# Side-chain chemistry of a minibinder against a Chitinophaga sigma factor

The site on this target, an ECF-subfamily RNA polymerase sigma-70 factor from Chitinophaga, posed a problem of mixed chemistry. Its largely helical surface set leucines, methionines and aromatic rings beside arginines, glutamates and glutamines. A binder had to cover the nonpolar groups without cutting the polar ones off from water or a bonding partner.

Target sequence: MNQLRTSKIEKNWHLLAGGDREGLYECFDLFYDDLFRLGVALYRDVDLVQGCINELFLELWKIRERLKEVQNIQQYVITIFKRLLYKASNGAKVVLFDEAVHMELTQSSYEEMLIALQTDEGLKAKLQVAMKQLSGRQMQLVQMRFYEGRGFKEMAEVTGLTERTIYNTLHNALQVLRKEMD

Starting minibinder, 71 residues: MSEDERLAKRPHEDMSPEDLFIFAAILILQQPDPDRIFRELYEAFRANPNADVEELEKILVEVMARARERQ

Folding the sequences together gives this model.
Amino acid sequence: MNQLRTSKIEKNWHLLAGGDREGLYECFDLFYDDLFRLGVALYRDVDLVQGCINELFLELWKIRERLKEVQNIQQYVITIFKRLLYKASNGAKVVLFDEAVHMELTQSSYEEMLIALQTDEGLKAKLQVAMKQLSGRQMQLVQMRFYEGRGFKEMAEVTGLTERTIYNTLHNALQVLRKEMD
Amino acid sequence: MSEDERLAKRPHEDMSPEDLFIFAAILILQQPDPDRIFRELYEAFRANPNADVEELEKILVEVMARARERQ
Repeated sequence: MNQLRTSKIEKNWHLLAGGDREGLYECFDLFYDDLFRLGVALYRDVDLVQGCINELFLELWKIRERLKEVQNIQQYVITIFKRLLYKASNGAKVVLFDEAVHMELTQSSYEEMLIALQTDEGLKAKLQVAMKQLSGRQMQLVQMRFYEGRGFKEMAEVTGLTERTIYNTLHNALQVLRKEMD
Repeated sequence: MSEDERLAKRPHEDMSPEDLFIFAAILILQQPDPDRIFRELYEAFRANPNADVEELEKILVEVMARARERQ
């Protein structure tokens, strides 16, 4: 998979980061087909996808001075694009129907997650605020269930709560987190 | 929905993978080496592409258990 395309992407990305509009235009041309295929596979709405590709490159131009710090260019672009798709769809859940496209575009595991947190400082701040909105009991149960892996029966024995109360508390915790995340 | 109907459903039955990621993110960000844990979680999720949310939950717990053992 080492093609001249990867080299062209790196060259034009650095031109874009330096404020060269031809770098922007070349990056648009180099990414368009992959972004279009990914977007249609996720949402099946051509107008939505095309609008988000345009918005992506307008955003890249706006933040161009930050782009020289990017190590994995393709994952960075895909991460921002997926965020724009999610926002434009009003948070609709996605169903990926084409595993080949999914596998091509999810090449770098933890970098994708880290890039998402780094490229969306609002997301990190919202997560920090959301954690503080959880009650002590809510956070305790989240930790017991998802960090420690305890079953509801064991959690009930430890906390003195009924299993019904534990379920409702975890459900309400998720609602608090969703509200803070918009 | 009655309270009994809600209690008959386990949390993962109403949870999406995105919802699980929210719980994962708040837990992982509290850990000493969150970047390593995120990497391990993603690699495990990728290795299980057909996992349902219940299976993804078990994977998260296993990744967190490994992180604890390294301390």

All structures and binding effects described here were computed, not measured, and may be mistaken. Each mutant carried one swap in the binder and was compared with the current lead, the best design up to that point.

## Helices 4 and 2 against target Y147 and the methionines

The swap M64→V changed a helix 4 methionine that lay against target Y147. According to the prediction, the mutant bound worse than the starting design, which remained the current lead. No reliable bound arrangement emerged, so its contacts could not be read. Valine is shorter and less suited to a helix, and it may have failed to reach the ring.

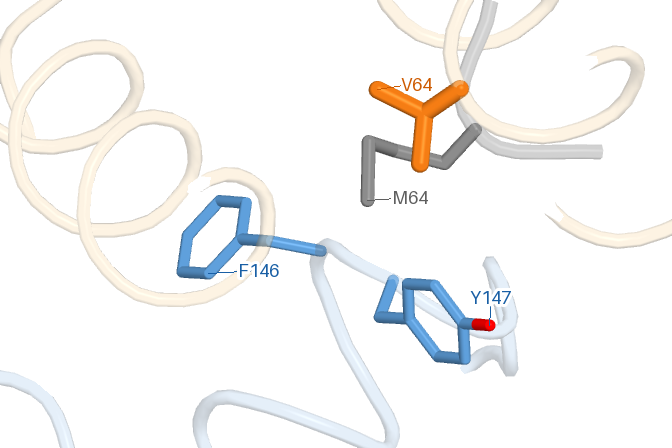
M64→V laid onto the earlier design's pose near target F146 and Y147, with the old side chain gray, the new one orange and target residues blue. Throughout, dashed lines are the polar contacts of just the one model drawn; a bond that most other predictions lack is treated as absent in the text.

In helix 2, I26→K replaced an isoleucine nestled among target M131, M139 and L177. The binder's predicted hold was far weaker, and the swap was dropped. This mutant could not be placed on the target with any certainty. The likely cost was burying a charge among nonpolar side chains.

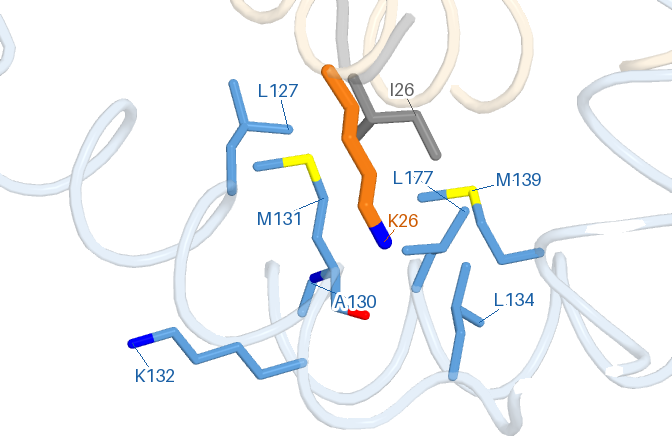
I26→K laid onto the earlier design's pose, with target L127, M131, M139 and L177.

## Helix 1 at target F152 and Y167

P11→L exchanged a helix 1 proline that touched target F152 and Y167. Judged against the current lead, the mutant's modelled hold was far firmer, and it became the new lead. The binder shifted on the target, and L11 kept only the Y167 contact. Binder D4 now rested on target F152 and made hydrogen bonds involving backbone atoms with F152 and E163. Proline lacks the amide hydrogen that a helix uses, so its removal plausibly let helix 1 settle more favorably along the target.

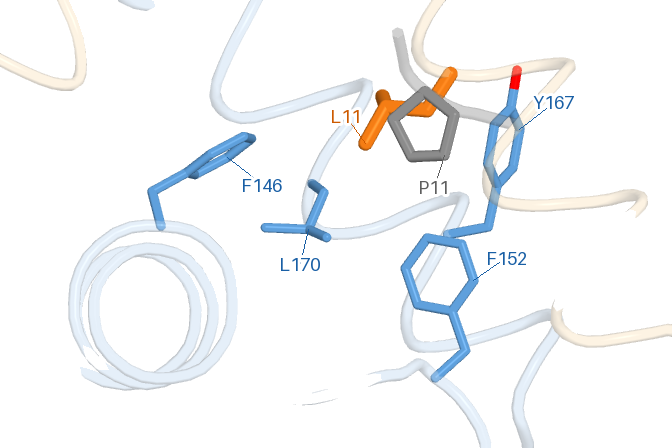
P11→L with the old binder laid onto the new pose, beside target F146, F152, Y167 and L170.

## Helices 2 and 4 across the nonpolar center

V61→T put a hydroxyl on a helix 4 side chain that met target G149, in a loop. The swap left predicted affinity about unchanged and was not kept. T61 touched target F146 as well as G149. Threonine has nearly the shape of valine, which probably explains the tolerance.

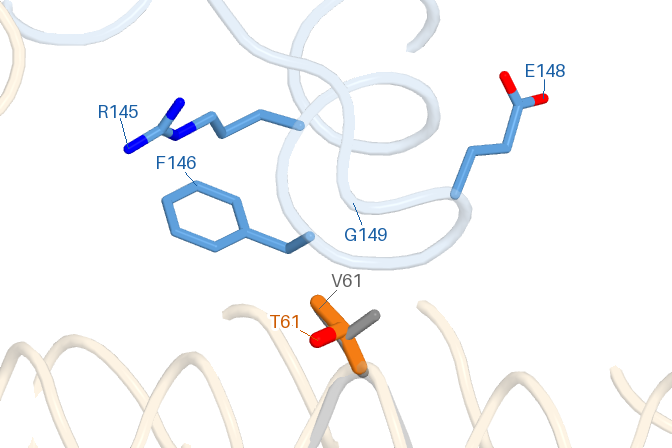
V61→T beside target R145, F146, E148 and G149.

I26→R put arginine in place of the isoleucine that faced target M131, M139 and L177. This swap worsened computed binding greatly, and the lead stood. As with lysine, no dependable complex was obtained. Both results suggested that a long carbon stem could not make up for a positive charge in this greasy patch.

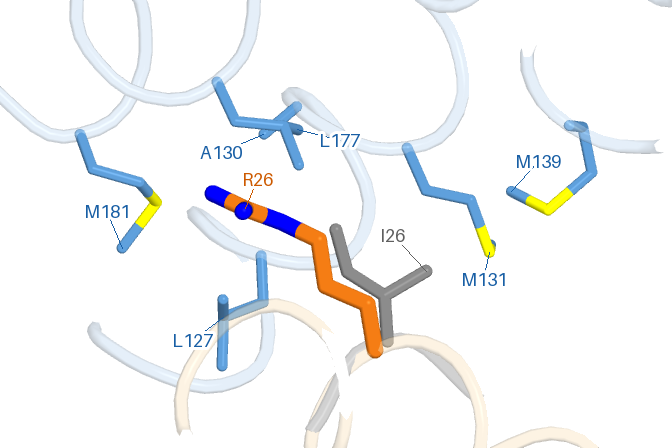
I26→R laid onto the earlier design's pose, with target M131, M139, L177 and M181.

R68→L removed a helix 4 arginine that lay along target Y147 and hydrogen-bonded to its backbone. The result was a predicted loss of affinity, so R68 stayed. The binder moved, L68 met target Q143 instead, and contacts lapsed between binder I26 and target L177 and between binder Q31 and target Y147. The arginine's hydrogen bond, which a leucine side chain cannot make, may have helped hold the binder in position.

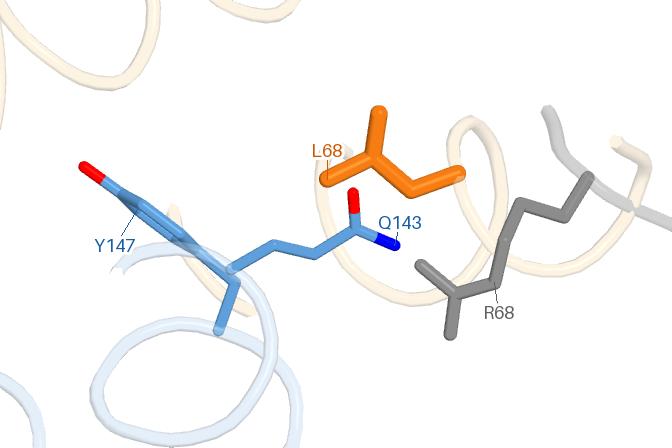
R68→L with the old binder laid onto the new pose, near target Q143 and Y147.

F23→I shrank a helix 2 residue whose ring touched target V142, F146, A173, L174 and L177. According to the prediction, the mutant bound better than the current lead, and it was carried forward. I23 retained only F146 and L174, while binder M15 also reached target L174. Binder D19 and L27 lost touch with target L174 and V142, respectively, and binder Q31 lost a hydrogen bond to target Y147. These thinner contacts did not explain the gain, though the ring may have been too bulky for the space.

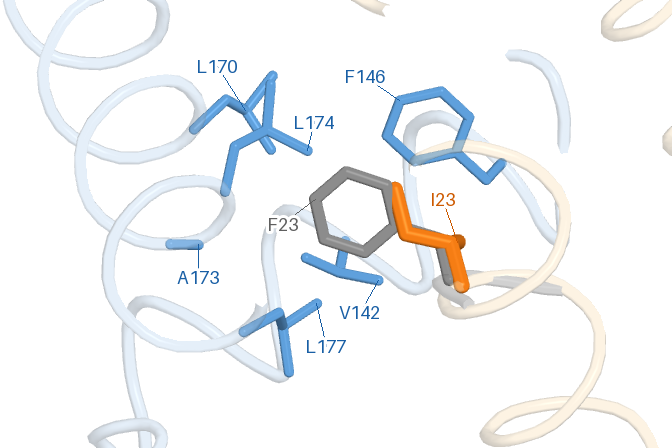
F23→I among target V142, F146, L174 and L177.

## The flanks, at target L114 to Q118 and F152 to R178

F38→D put a charge in helix 3, where phenylalanine had covered target L114, L117 and Q118. The binder's computed hold was essentially unchanged, and the lead kept F38. D38 formed a salt bridge with target R66. Binder Q31 regained its hydrogen bond to target Y147, while binder I23 parted from target L174. The new polar bonds may have offset the lost ring contacts.

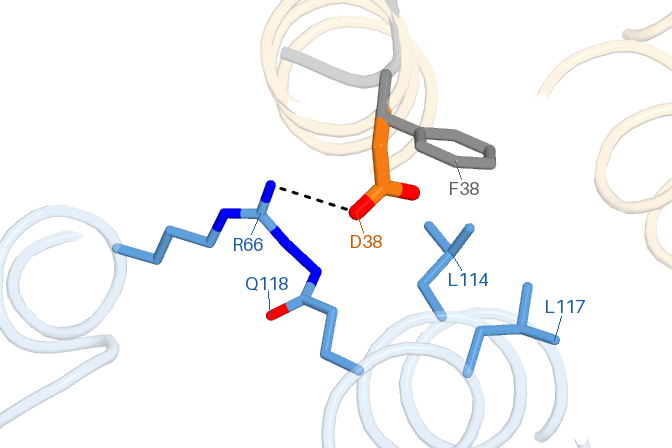
F38→D with target R66, L114, L117 and Q118.

D19→L replaced a helix 2 aspartate that sat against target R178 in a salt bridge. Next to the current lead, the mutant's predicted hold was looser, and it was set aside. L19 touched target L174, L177 and R178, binder L11 reached target L174, and binder Q31 bonded to target Y147. However, binder D4 lost its backbone hydrogen bond with target E163, and binder L29 left target L127. The added nonpolar contact was apparently worth less than the charge pair.

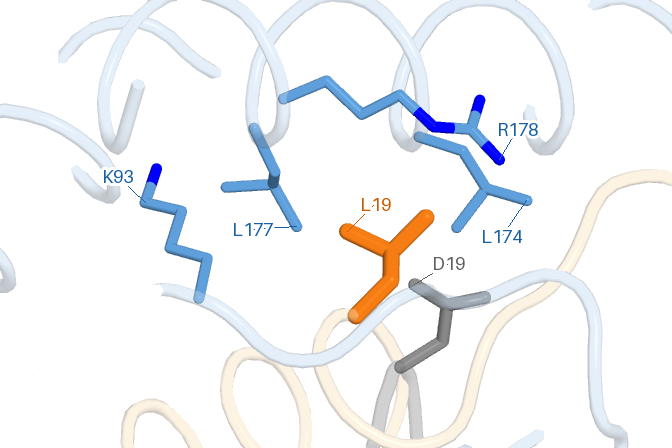
D19→L with target L174, L177 and R178.

D4→E lengthened a helix 1 aspartate that lay on target F152, bonded to its backbone, and made a backbone hydrogen bond with the like-charged target E163. The swap kept expected affinity about where it was and was not adopted. E4 preserved those bonds, added one to the backbone of target K153, and leaned on K153 instead of F152. Binder A25 lost contact with target L117. Either acid seemed able to serve here.

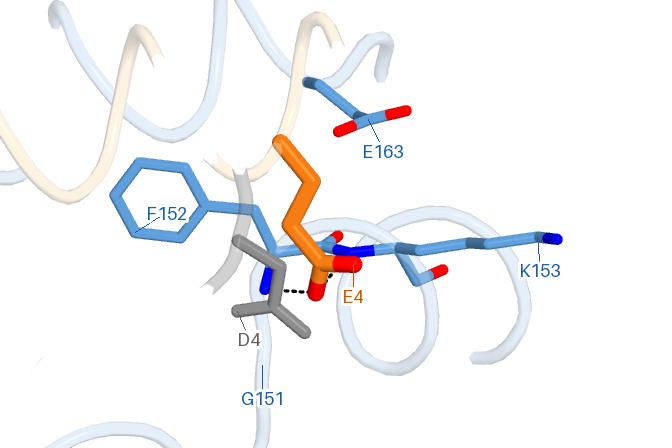
D4→E beside target G151, F152, K153 and E163.

L41→I altered a helix 3 leucine that only grazed target L114. The swap tended to worsen modelled binding, so leucine stayed. I41 made no lasting contact with the target, although binder Q31 recovered its hydrogen bond to target Y147. The contacts hardly accounted for the loss, but branching close to the backbone may have disturbed helix 3 or its fit within the binder.

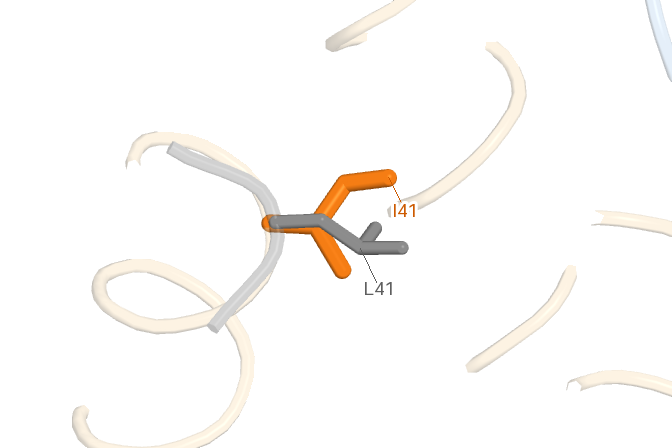
L41→I with the old binder laid onto the new pose and no target residue near enough to draw.

D14→Q neutralized a helix 1 residue that hydrogen-bonded to target Y167, touched H171 and made a backbone hydrogen bond with R178. Predicted affinity came out level, and the lead was retained. Q14 kept all these contacts and added a hydrogen bond to target H171. The charge thus appeared dispensable, and the extra bond may merely have replaced one to water.

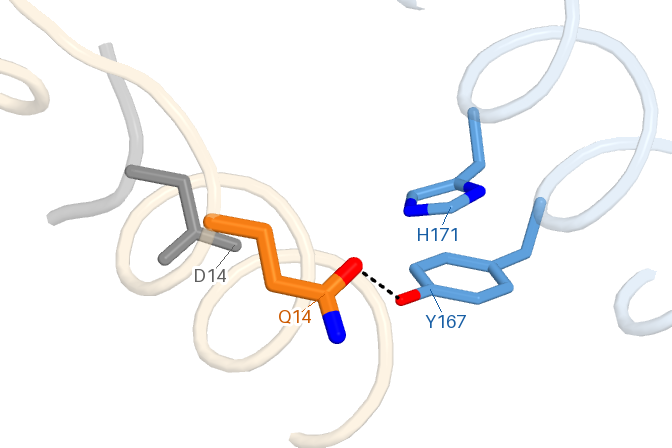
D14→Q beside target Y167 and H171.

R39→P placed proline in helix 3, where arginine had only brushed target Q118. According to the prediction, the mutant bound about as well as the current lead, which stayed in place. P39 was just as marginal a neighbor of Q118. Proline often strains a helix, but this position seemed to tolerate it and to contribute little to the interface.

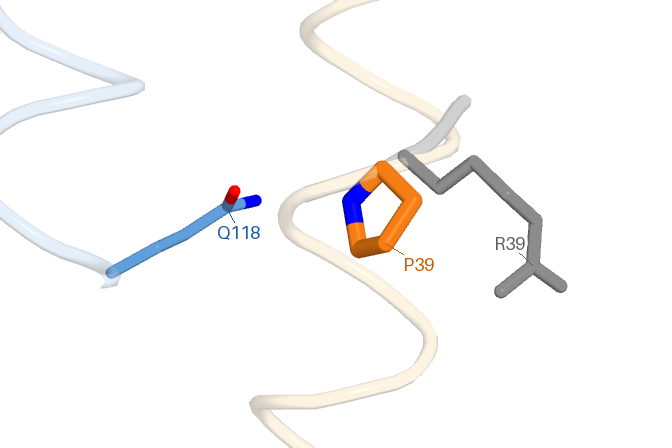
R39→P near target Q118.

L7→W enlarged a helix 1 leucine that rested against target F152, E163 and Y167. The binder's modelled hold was much the same, and the swap was not carried forward. W7 kept those neighbors and added target R164, while binder D4 lost its backbone hydrogen bond with target E163. There seemed to be room for the larger ring but no net reward.

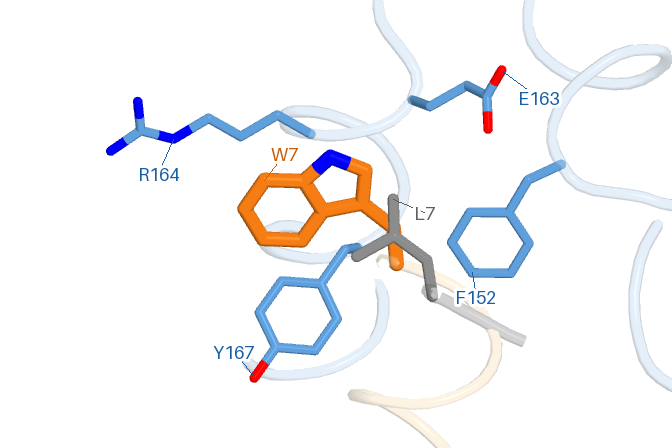
L7→W with target F152, E163, R164 and Y167.

## Helix 3 along target E111 to Q118

Y42→R exchanged a helix 3 tyrosine that lay against target E111 and L114. Judged against the current lead, the mutant's predicted hold was firmer, and it took over as lead. R42 kept both contacts, reached target I115 and hydrogen-bonded to Q118. Binder D35 also bonded to target Q118 and binder E18 met target M113, while binder I23 and L29 lost target L174 and L127, respectively. Arginine probably suited this stretch because its stem could cover nonpolar groups while its tip donated a hydrogen bond, with the acidic E111 nearby.

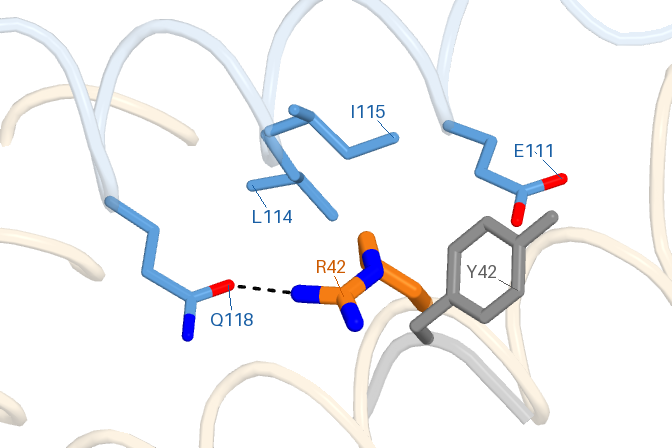
Y42→R with target E111, L114, I115 and Q118.

F38→L replaced the helix 3 ring, which in this lead touched only target Q118. The swap lowered computed affinity, and F38 was kept. L38 touched target L117 and Q118, and binder I23 regained target L174, but the new contacts of binder D35 and E18 disappeared. Since aspartate had been tolerated here earlier, a ring was probably not essential in itself. Leucine offered no compensating salt bridge, and it may have unsettled the arrangement that came with R42.

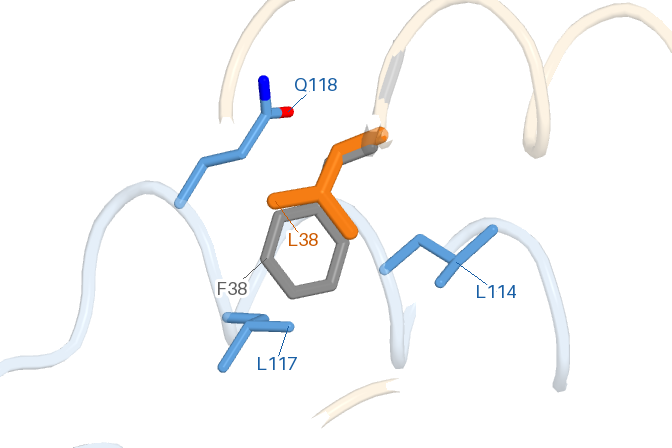
F38→L with target L114, L117 and Q118.

## Helix 1 at target H171

D14→E lengthened an aspartate that now touched and hydrogen-bonded to target H171 and kept its backbone bond with target R178. This swap tended to leave predicted binding alone and was not kept. E14 hydrogen-bonded to target Y167 and H171 and preserved the R178 bond, but no longer lay against H171. Together with the glutamine result, this suggested that several polar side chains could do the job.

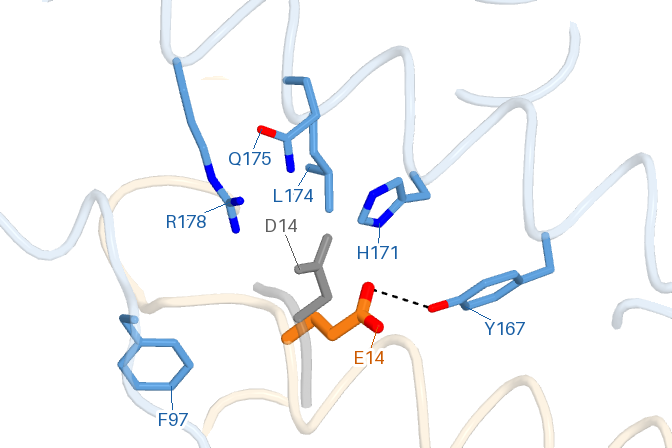
D14→E with target Y167, H171, L174 and R178.

## The whole interface

The best design overall combined P11→L, F23→I and Y42→R. It was predicted to bind far better than the start, and its interface was modelled with confidence.

Final sequence: MSEDERLAKRLHEDMSPEDLFIIAAILILQQPDPDRIFRELREAFRANPNADVEELEKILVEVMARARERQ

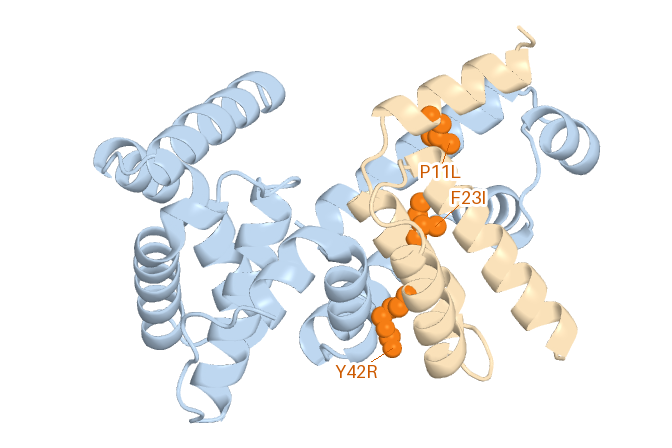
The whole final complex, with the target pale blue, the binder pale orange and the side chains that differ from the start as orange spheres.

The predictions favored a nonpolar face on helix 2, with binder I22, I23, I26 and L27 covering target M131, M139, F146, Y147, L177 and M181. Isoleucine was preferred to phenylalanine at position 23. On helix 1, leucine in place of proline at position 11, against target Y167 and L170, gave the largest predicted gain. On helix 4, the long side chains of M64 and R68 were favored at target Y147.

Around that center, the predictions favored polar residues with specific partners: binder D19 with target R178, binder R42 with target Q118, and binder R68 with the backbone of target Y147. Binder positions 4, 7, 14, 39 and 61 accepted the swaps tried without benefit.

The predictions argued most strongly against a positive charge at binder position 26 and proline at 11. They also disfavored valine at 64, isoleucine at 41, leucine at 38 alongside R42, and giving up the polar bonds at 19 or 68 for leucine.